# Designing a minibinder against a bacterial thioesterase

The target is a bacterial thioesterase: MNNVVYYQLVDTVVNSWLRDHVGMKVPGGDVIGLVVETGCVYHASLGWPEPVDAGLVVERIGTTSVTYLVGIFGANSDEAAGEARFTHVYVDAETRRPVPIPDDLRKAAEAILKAE

The starting minibinder: MSKDLEAELRKRAKRRRKKFRFDGGKIAFVFIDIDPEKKTITTALFEFDEKGNLVLIKHSERKL

Modelled complex:
Amino acid sequence: MNNVVYYQLVDTVVNSWLRDHVGMKVPGGDVIGLVVETGCVYHASLGWPEPVDAGLVVERIGTTSVTYLVGIFGANSDEAAGEARFTHVYVDAETRRPVPIPDDLRKAAEAILKAE
Amino acid sequence: MSKDLEAELRKRAKRRRKKFRFDGGKIAFVFIDIDPEKKTITTALFEFDEKGNLVLIKHSERKL
Repeated sequence: MNNVVYYQLVDTVVNSWLRDHVGMKVPGGDVIGLVVETGCVYHASLGWPEPVDAGLVVERIGTTSVTYLVGIFGANSDEAAGEARFTHVYVDAETRRPVPIPDDLRKAAEAILKAE
Repeated sequence: MSKDLEAELRKRAKRRRKKFRFDGGKIAFVFIDIDPEKKTITTALFEFDEKGNLVLIKHSERKL
């Protein structure tokens, strides 16, 4: 199991979306996401260092938190090689106290919020 | 990014959106290529628009 690489990929997916779509400063922002919950299900091995694709949606939006769902795909299969559920609590970078998620993050997360 | 790679990524994203069990919301799609020899990571972030077209948001390369 390549779980260390897998978590690095999931982290990269979420932070890329935060940086590039939402416009958050990652790393080094005034508001940062702390991982407070993760879980994953493996279906197949990935060939390292093959390129990968990821699907990202939001499962739940709280006042200070967002739960992401991430599917990771290798180059050769349209079935997810792994799936992760990944919760950030957003905190003030200096005090580490939870803060309401930024408005731009809330709007972006709502746009990819899965339907119940 | 090359037109050939972009076209391939669009096809993969469409197929994988159907296979990955997300409900009817939009999905972000991230291509990730790690080169351990150069110690770099290349990413391309796409999102589906409201008509179902895949829009490139950002392509970047960063050192690990």

All structures and binding outcomes here are computational predictions, and none was measured in an assay.

## The binder's loop and first strand

Owing to G25S, the complex was predicted to strengthen. This loop glycine had no consistent contact with the target, whereas serine brushed target V57, K114 and A115, and binder F29 gained packing against target A54. Serine allows less backbone freedom than glycine, so it may have steadied the loop. This mutant became the parent.

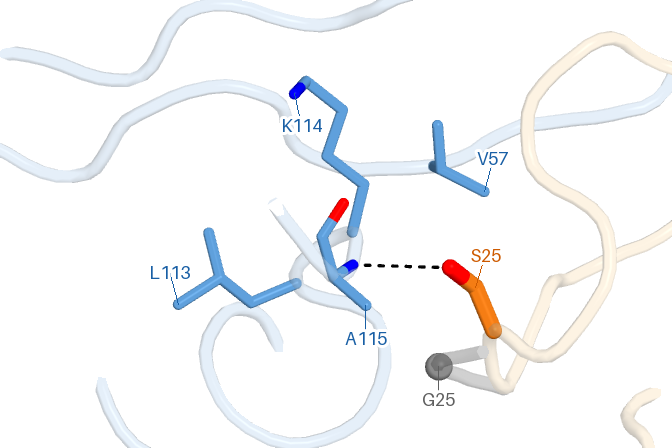
G25S near target V57, L113, K114 and A115, with the old side chain gray, the new one orange and target residues blue. Dashes in these pictures mark polar contacts in a single prediction; the discussion ignores those that don't recur across predictions.

I32L, in the first strand, weakened predicted binding. Isoleucine had packed against target L9, T12 and V52, making a backbone hydrogen bond with V52. With leucine the binder shifted: packing moved to target V13 and A54, the hydrogen bond moved to A54, and binder A28 lost its backbone bond to target L56. Isoleucine's branch near the backbone favors strands and may have helped keep the pairing aligned.

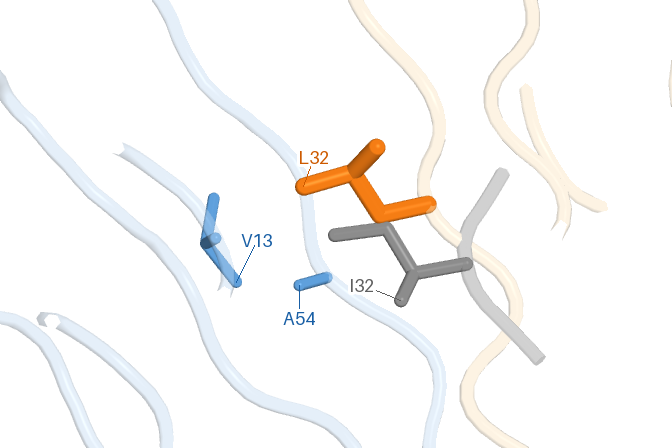
I32L beside target V13 and A54, with the old binder laid onto the new pose.

At the same position, I32E lowered modelled binding. Glutamate only grazed target T12, P51, V52 and D53, and binder F31 and D33 lost their packing on P51. A charged group was probably a poor replacement in this largely nonpolar spot.

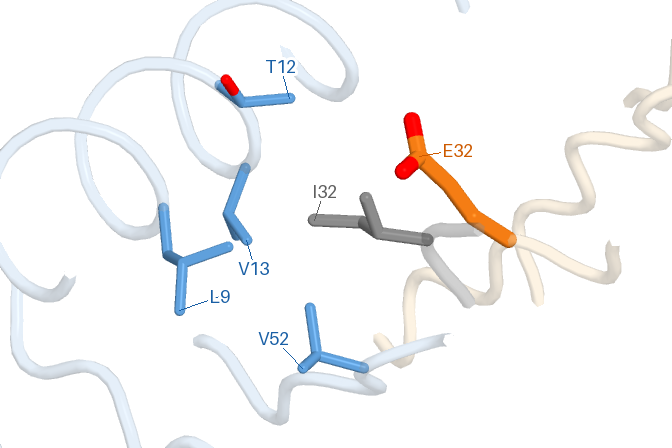
I32E with target L9, T12, V13 and V52.

## The helix and the strand faces

The R12E change seemed to hurt predicted binding badly. On the binder's helix, arginine had formed a salt bridge with target D53, and the mutant could not be placed with confidence. Reversing the charge likely turned attraction into repulsion.

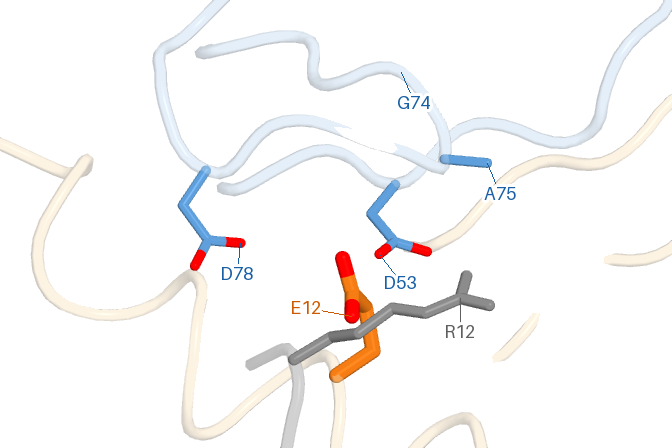
R12E laid onto the parent's pose, near target D53, G74, A75 and D78.

With I32W, the modelled complex weakened. No reliable pose emerged, but tryptophan may have been too large for the space by target L9, T12 and V52. Together with leucine and glutamate, it suggested that this site wanted isoleucine's shape as well as its nonpolar character.

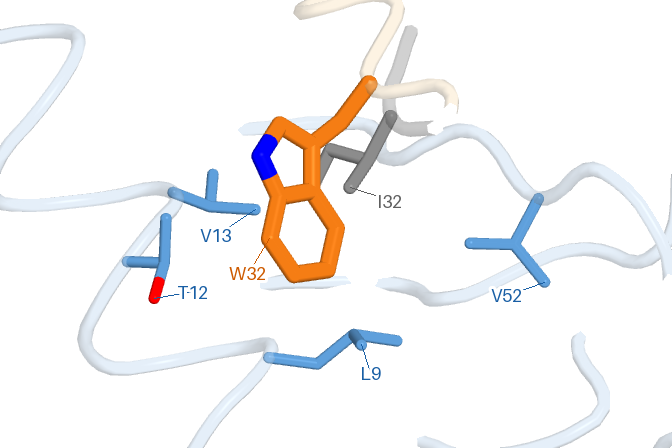
I32W with target L9, T12, V13 and V52.

V30Y, on the same face of that strand, was predicted to weaken binding. Valine had packed on target V13 while its backbone bonded to A54. The mutant's placement was uncertain, though a bulky ring could plausibly have crowded the paired strands.

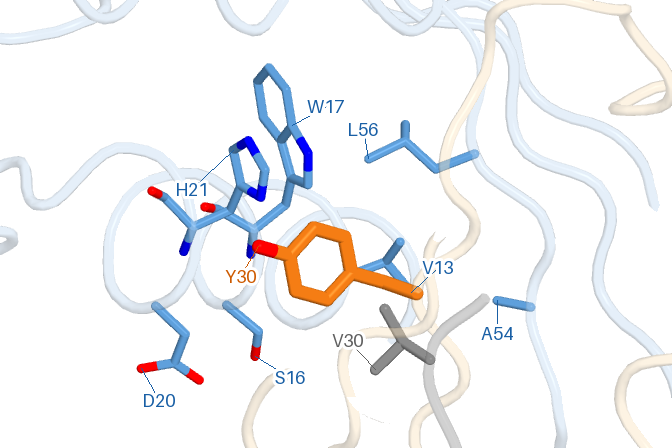
V30Y laid onto the parent's pose, among target V13, S16, W17, D20, H21, A54 and L56.

In the second strand, L45M lowered computed binding. Leucine had rested against W17, D20 and H21 on a target helix. Methionine kept W17 and reached S16 but left D20 and H21, suggesting that its unbranched chain covered this patch less well.

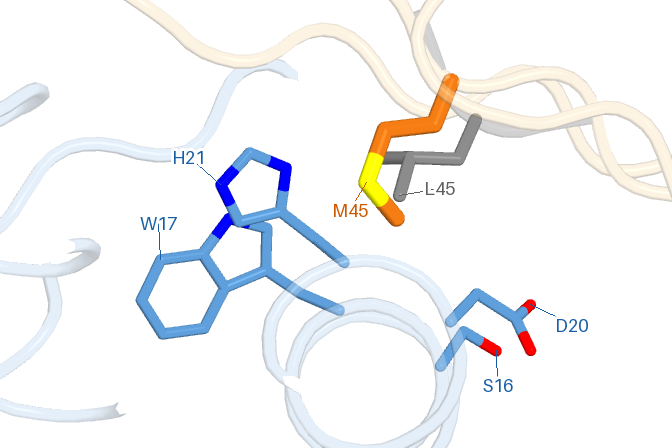
L45M beside target S16, W17, D20 and H21.

The R12D change appeared to do severe harm to predicted binding. Like glutamate, aspartate removed the positive partner of target D53 and left no trustworthy pose. Shortening the acidic side chain offered no rescue, which again pointed to charge.

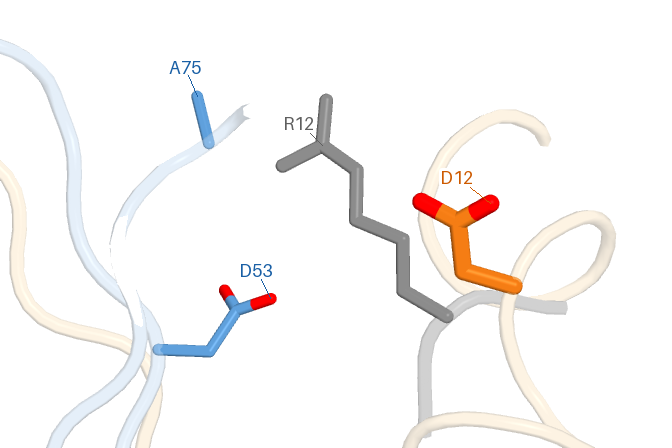
R12D laid onto the parent's pose, near target D53 and A75.

Owing to K58Y, in the third strand, the complex was expected to weaken. Lysine had packed on target D20, and tyrosine kept that contact while adding a hydrogen bond to D20's backbone. But the binder shifted, pulling its I27 off target V57 and its A28 off target L56. The new bond apparently did not make up for those losses.

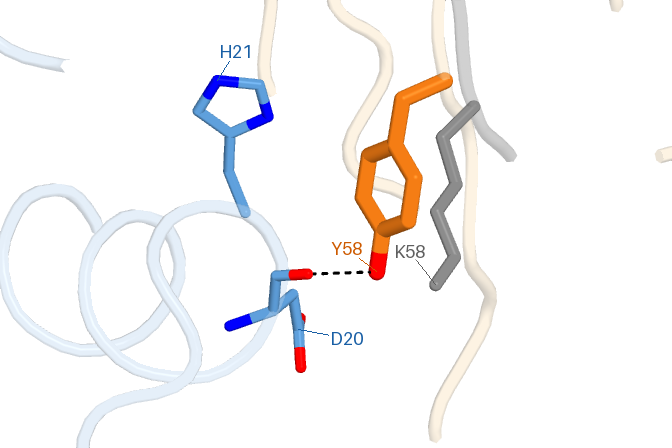
K58Y beside target D20 and H21, with the old binder laid onto the new pose.

R15Y sharply weakened predicted binding. This helix arginine had packed against target D78 and formed a salt bridge with it. Neutral tyrosine could not supply that pairing, and the mutant's position was unresolved. Losing positive charge near an acidic target loop may have contributed.

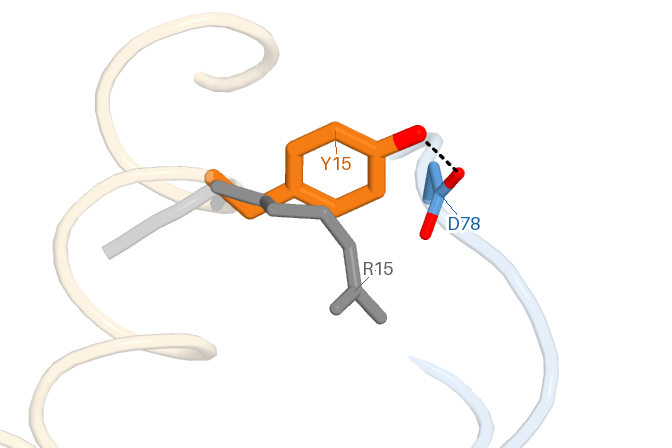
R15Y with target D78.

## Around the central strand pairing

In the loop before the first strand, K26V lowered modelled binding. Lysine had leaned on target A111, and the valine mutant gave no dependable pose. A shorter, branched side chain may have lost that reach or strained the loop.

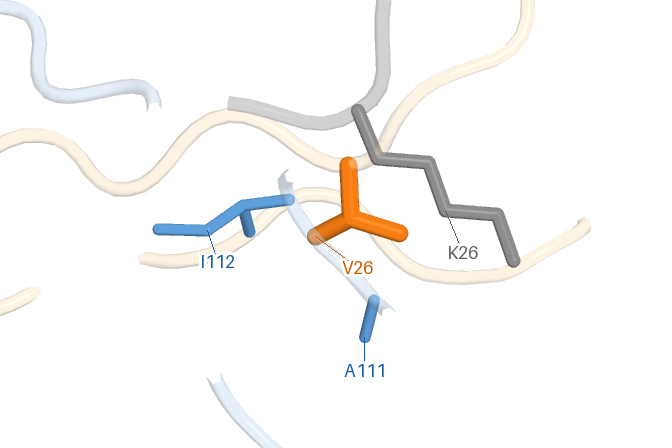
K26V near target A111 and I112.

The L45F change seemed to hurt in the prediction. Phenylalanine held on to target W17 but not D20 or H21, and nearby binder E47 lost its hydrogen bond to W17. As with methionine, a different nonpolar shape apparently could not match leucine's fit.

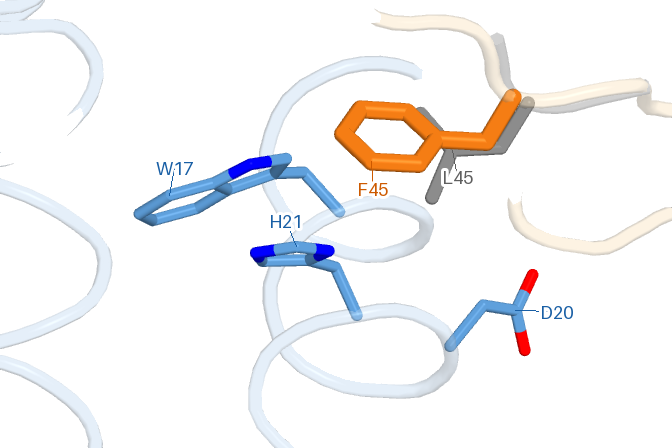
L45F beside target W17, D20 and H21.

With F29S, the predicted complex weakened. This first-strand phenylalanine had covered target A54 and G55, and no convincing pose was found for the mutant. Small, polar serine probably left that flat surface uncovered, and it may also have loosened the binder's own core.

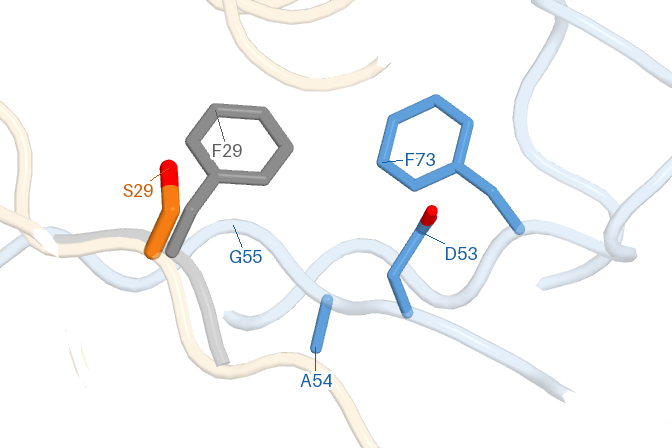
F29S with target D53, A54, G55 and F73.

## The end of the helix and the following loop

F22Y greatly improved predicted binding. Tyrosine packed against target V57, L69 and K114, just as the loop phenylalanine had, so its own contacts did not explain the gain.

The differences lay along the binder's helix. R16 gained packing on target D53, and K19 on target F73 and E79. Meanwhile, R15 and R16 lost packing on target D78, and R15 lost its salt bridge there, so that bridge was evidently dispensable in this design. The mutant became the new parent, retaining G25S.

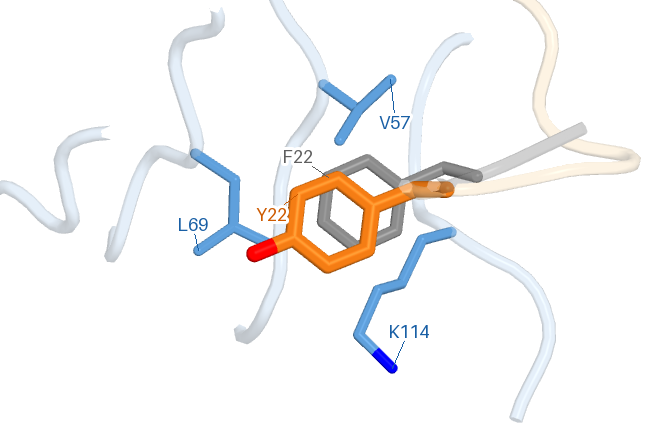
F22Y against target V57, L69 and K114.

Here F20S lowered computed binding steeply. The loop phenylalanine had lain across target G55, V57 and G71, while serine made no lasting contact. Binder K19 also lost its hold on target F73 and E79, and renewed salt bridges from binder R15 and R16 to target D78 did not compensate. Glycines leave room on a sheet's surface, and the ring had probably filled it.

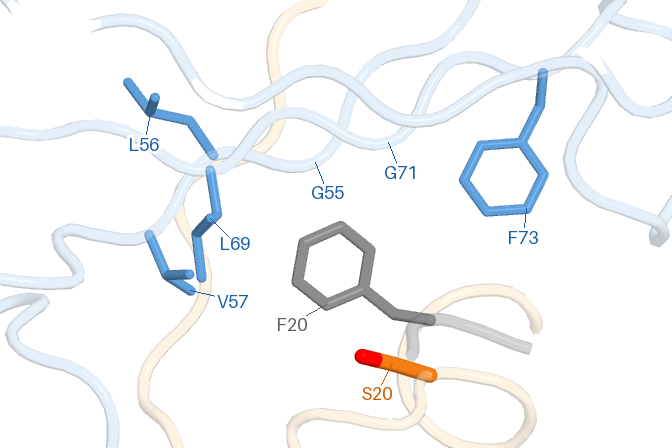
F20S over target G55, L56, V57, L69, G71 and F73.

The K19L change looked very damaging to predicted binding. At the end of the helix, lysine had packed on target F73 and E79 and formed a salt bridge with E79. Leucine kept F73 and touched target D78 but lost E79, suggesting that lysine's charged tip mattered alongside its nonpolar stem.

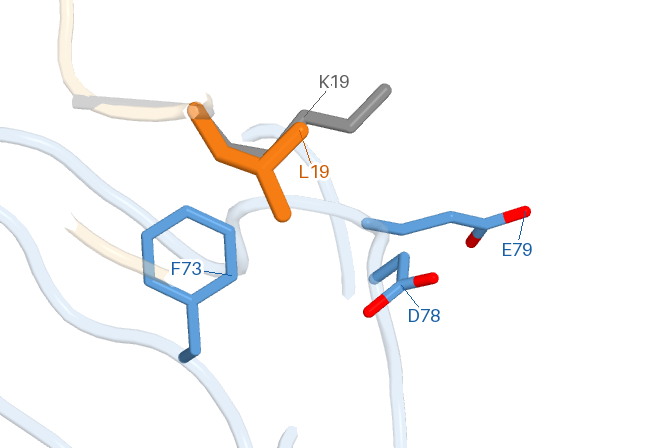
K19L with target F73, D78 and E79.

## The whole interface

The best design was F22Y/G25S, which had a confidently modelled interface and was predicted to bind far better than the start.

Its sequence: MSKDLEAELRKRAKRRRKKFRYDGSKIAFVFIDIDPEKKTITTALFEFDEKGNLVLIKHSERKL

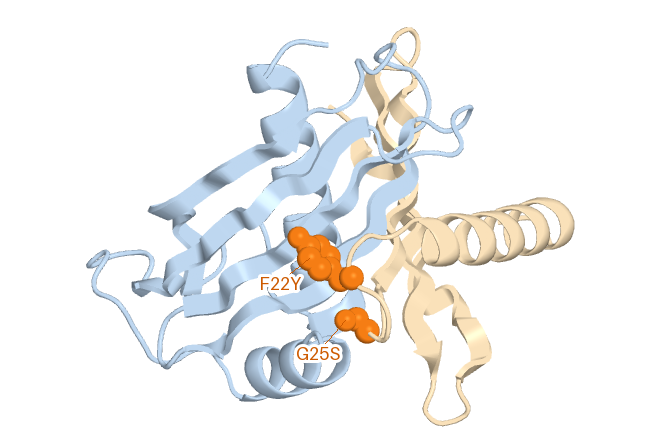
The final complex, with the target pale blue, the binder pale orange and the side chains that differ from the start as orange spheres.

For this target, the predictions favor a binder strand whose A28, V30 and I32 pair through the backbone with target L56, A54 and V52. Compact, branched, nonpolar side chains suit binder positions 30 and 32, as leucine suits position 45 against target W17, D20 and H21.

They also favor aromatic rings over the target's sheet: binder F20 across G55, V57 and G71, binder Y22 by V57, L69 and K114, and phenylalanine at position 29. The binder's helix does best with positive charge, with R12 and R16 meeting target D53 and K19 meeting target E79. Serine at 25 is preferred to glycine, and R15, K26 and K58 each did better than the one alternative tried.

The predictions argue against acids at binder positions 12 and 32, large rings at 30, 32 and 45, and serine at 20 or 29. Even mild substitutions or new hydrogen bonds deserve caution if they disturb the strand pairing.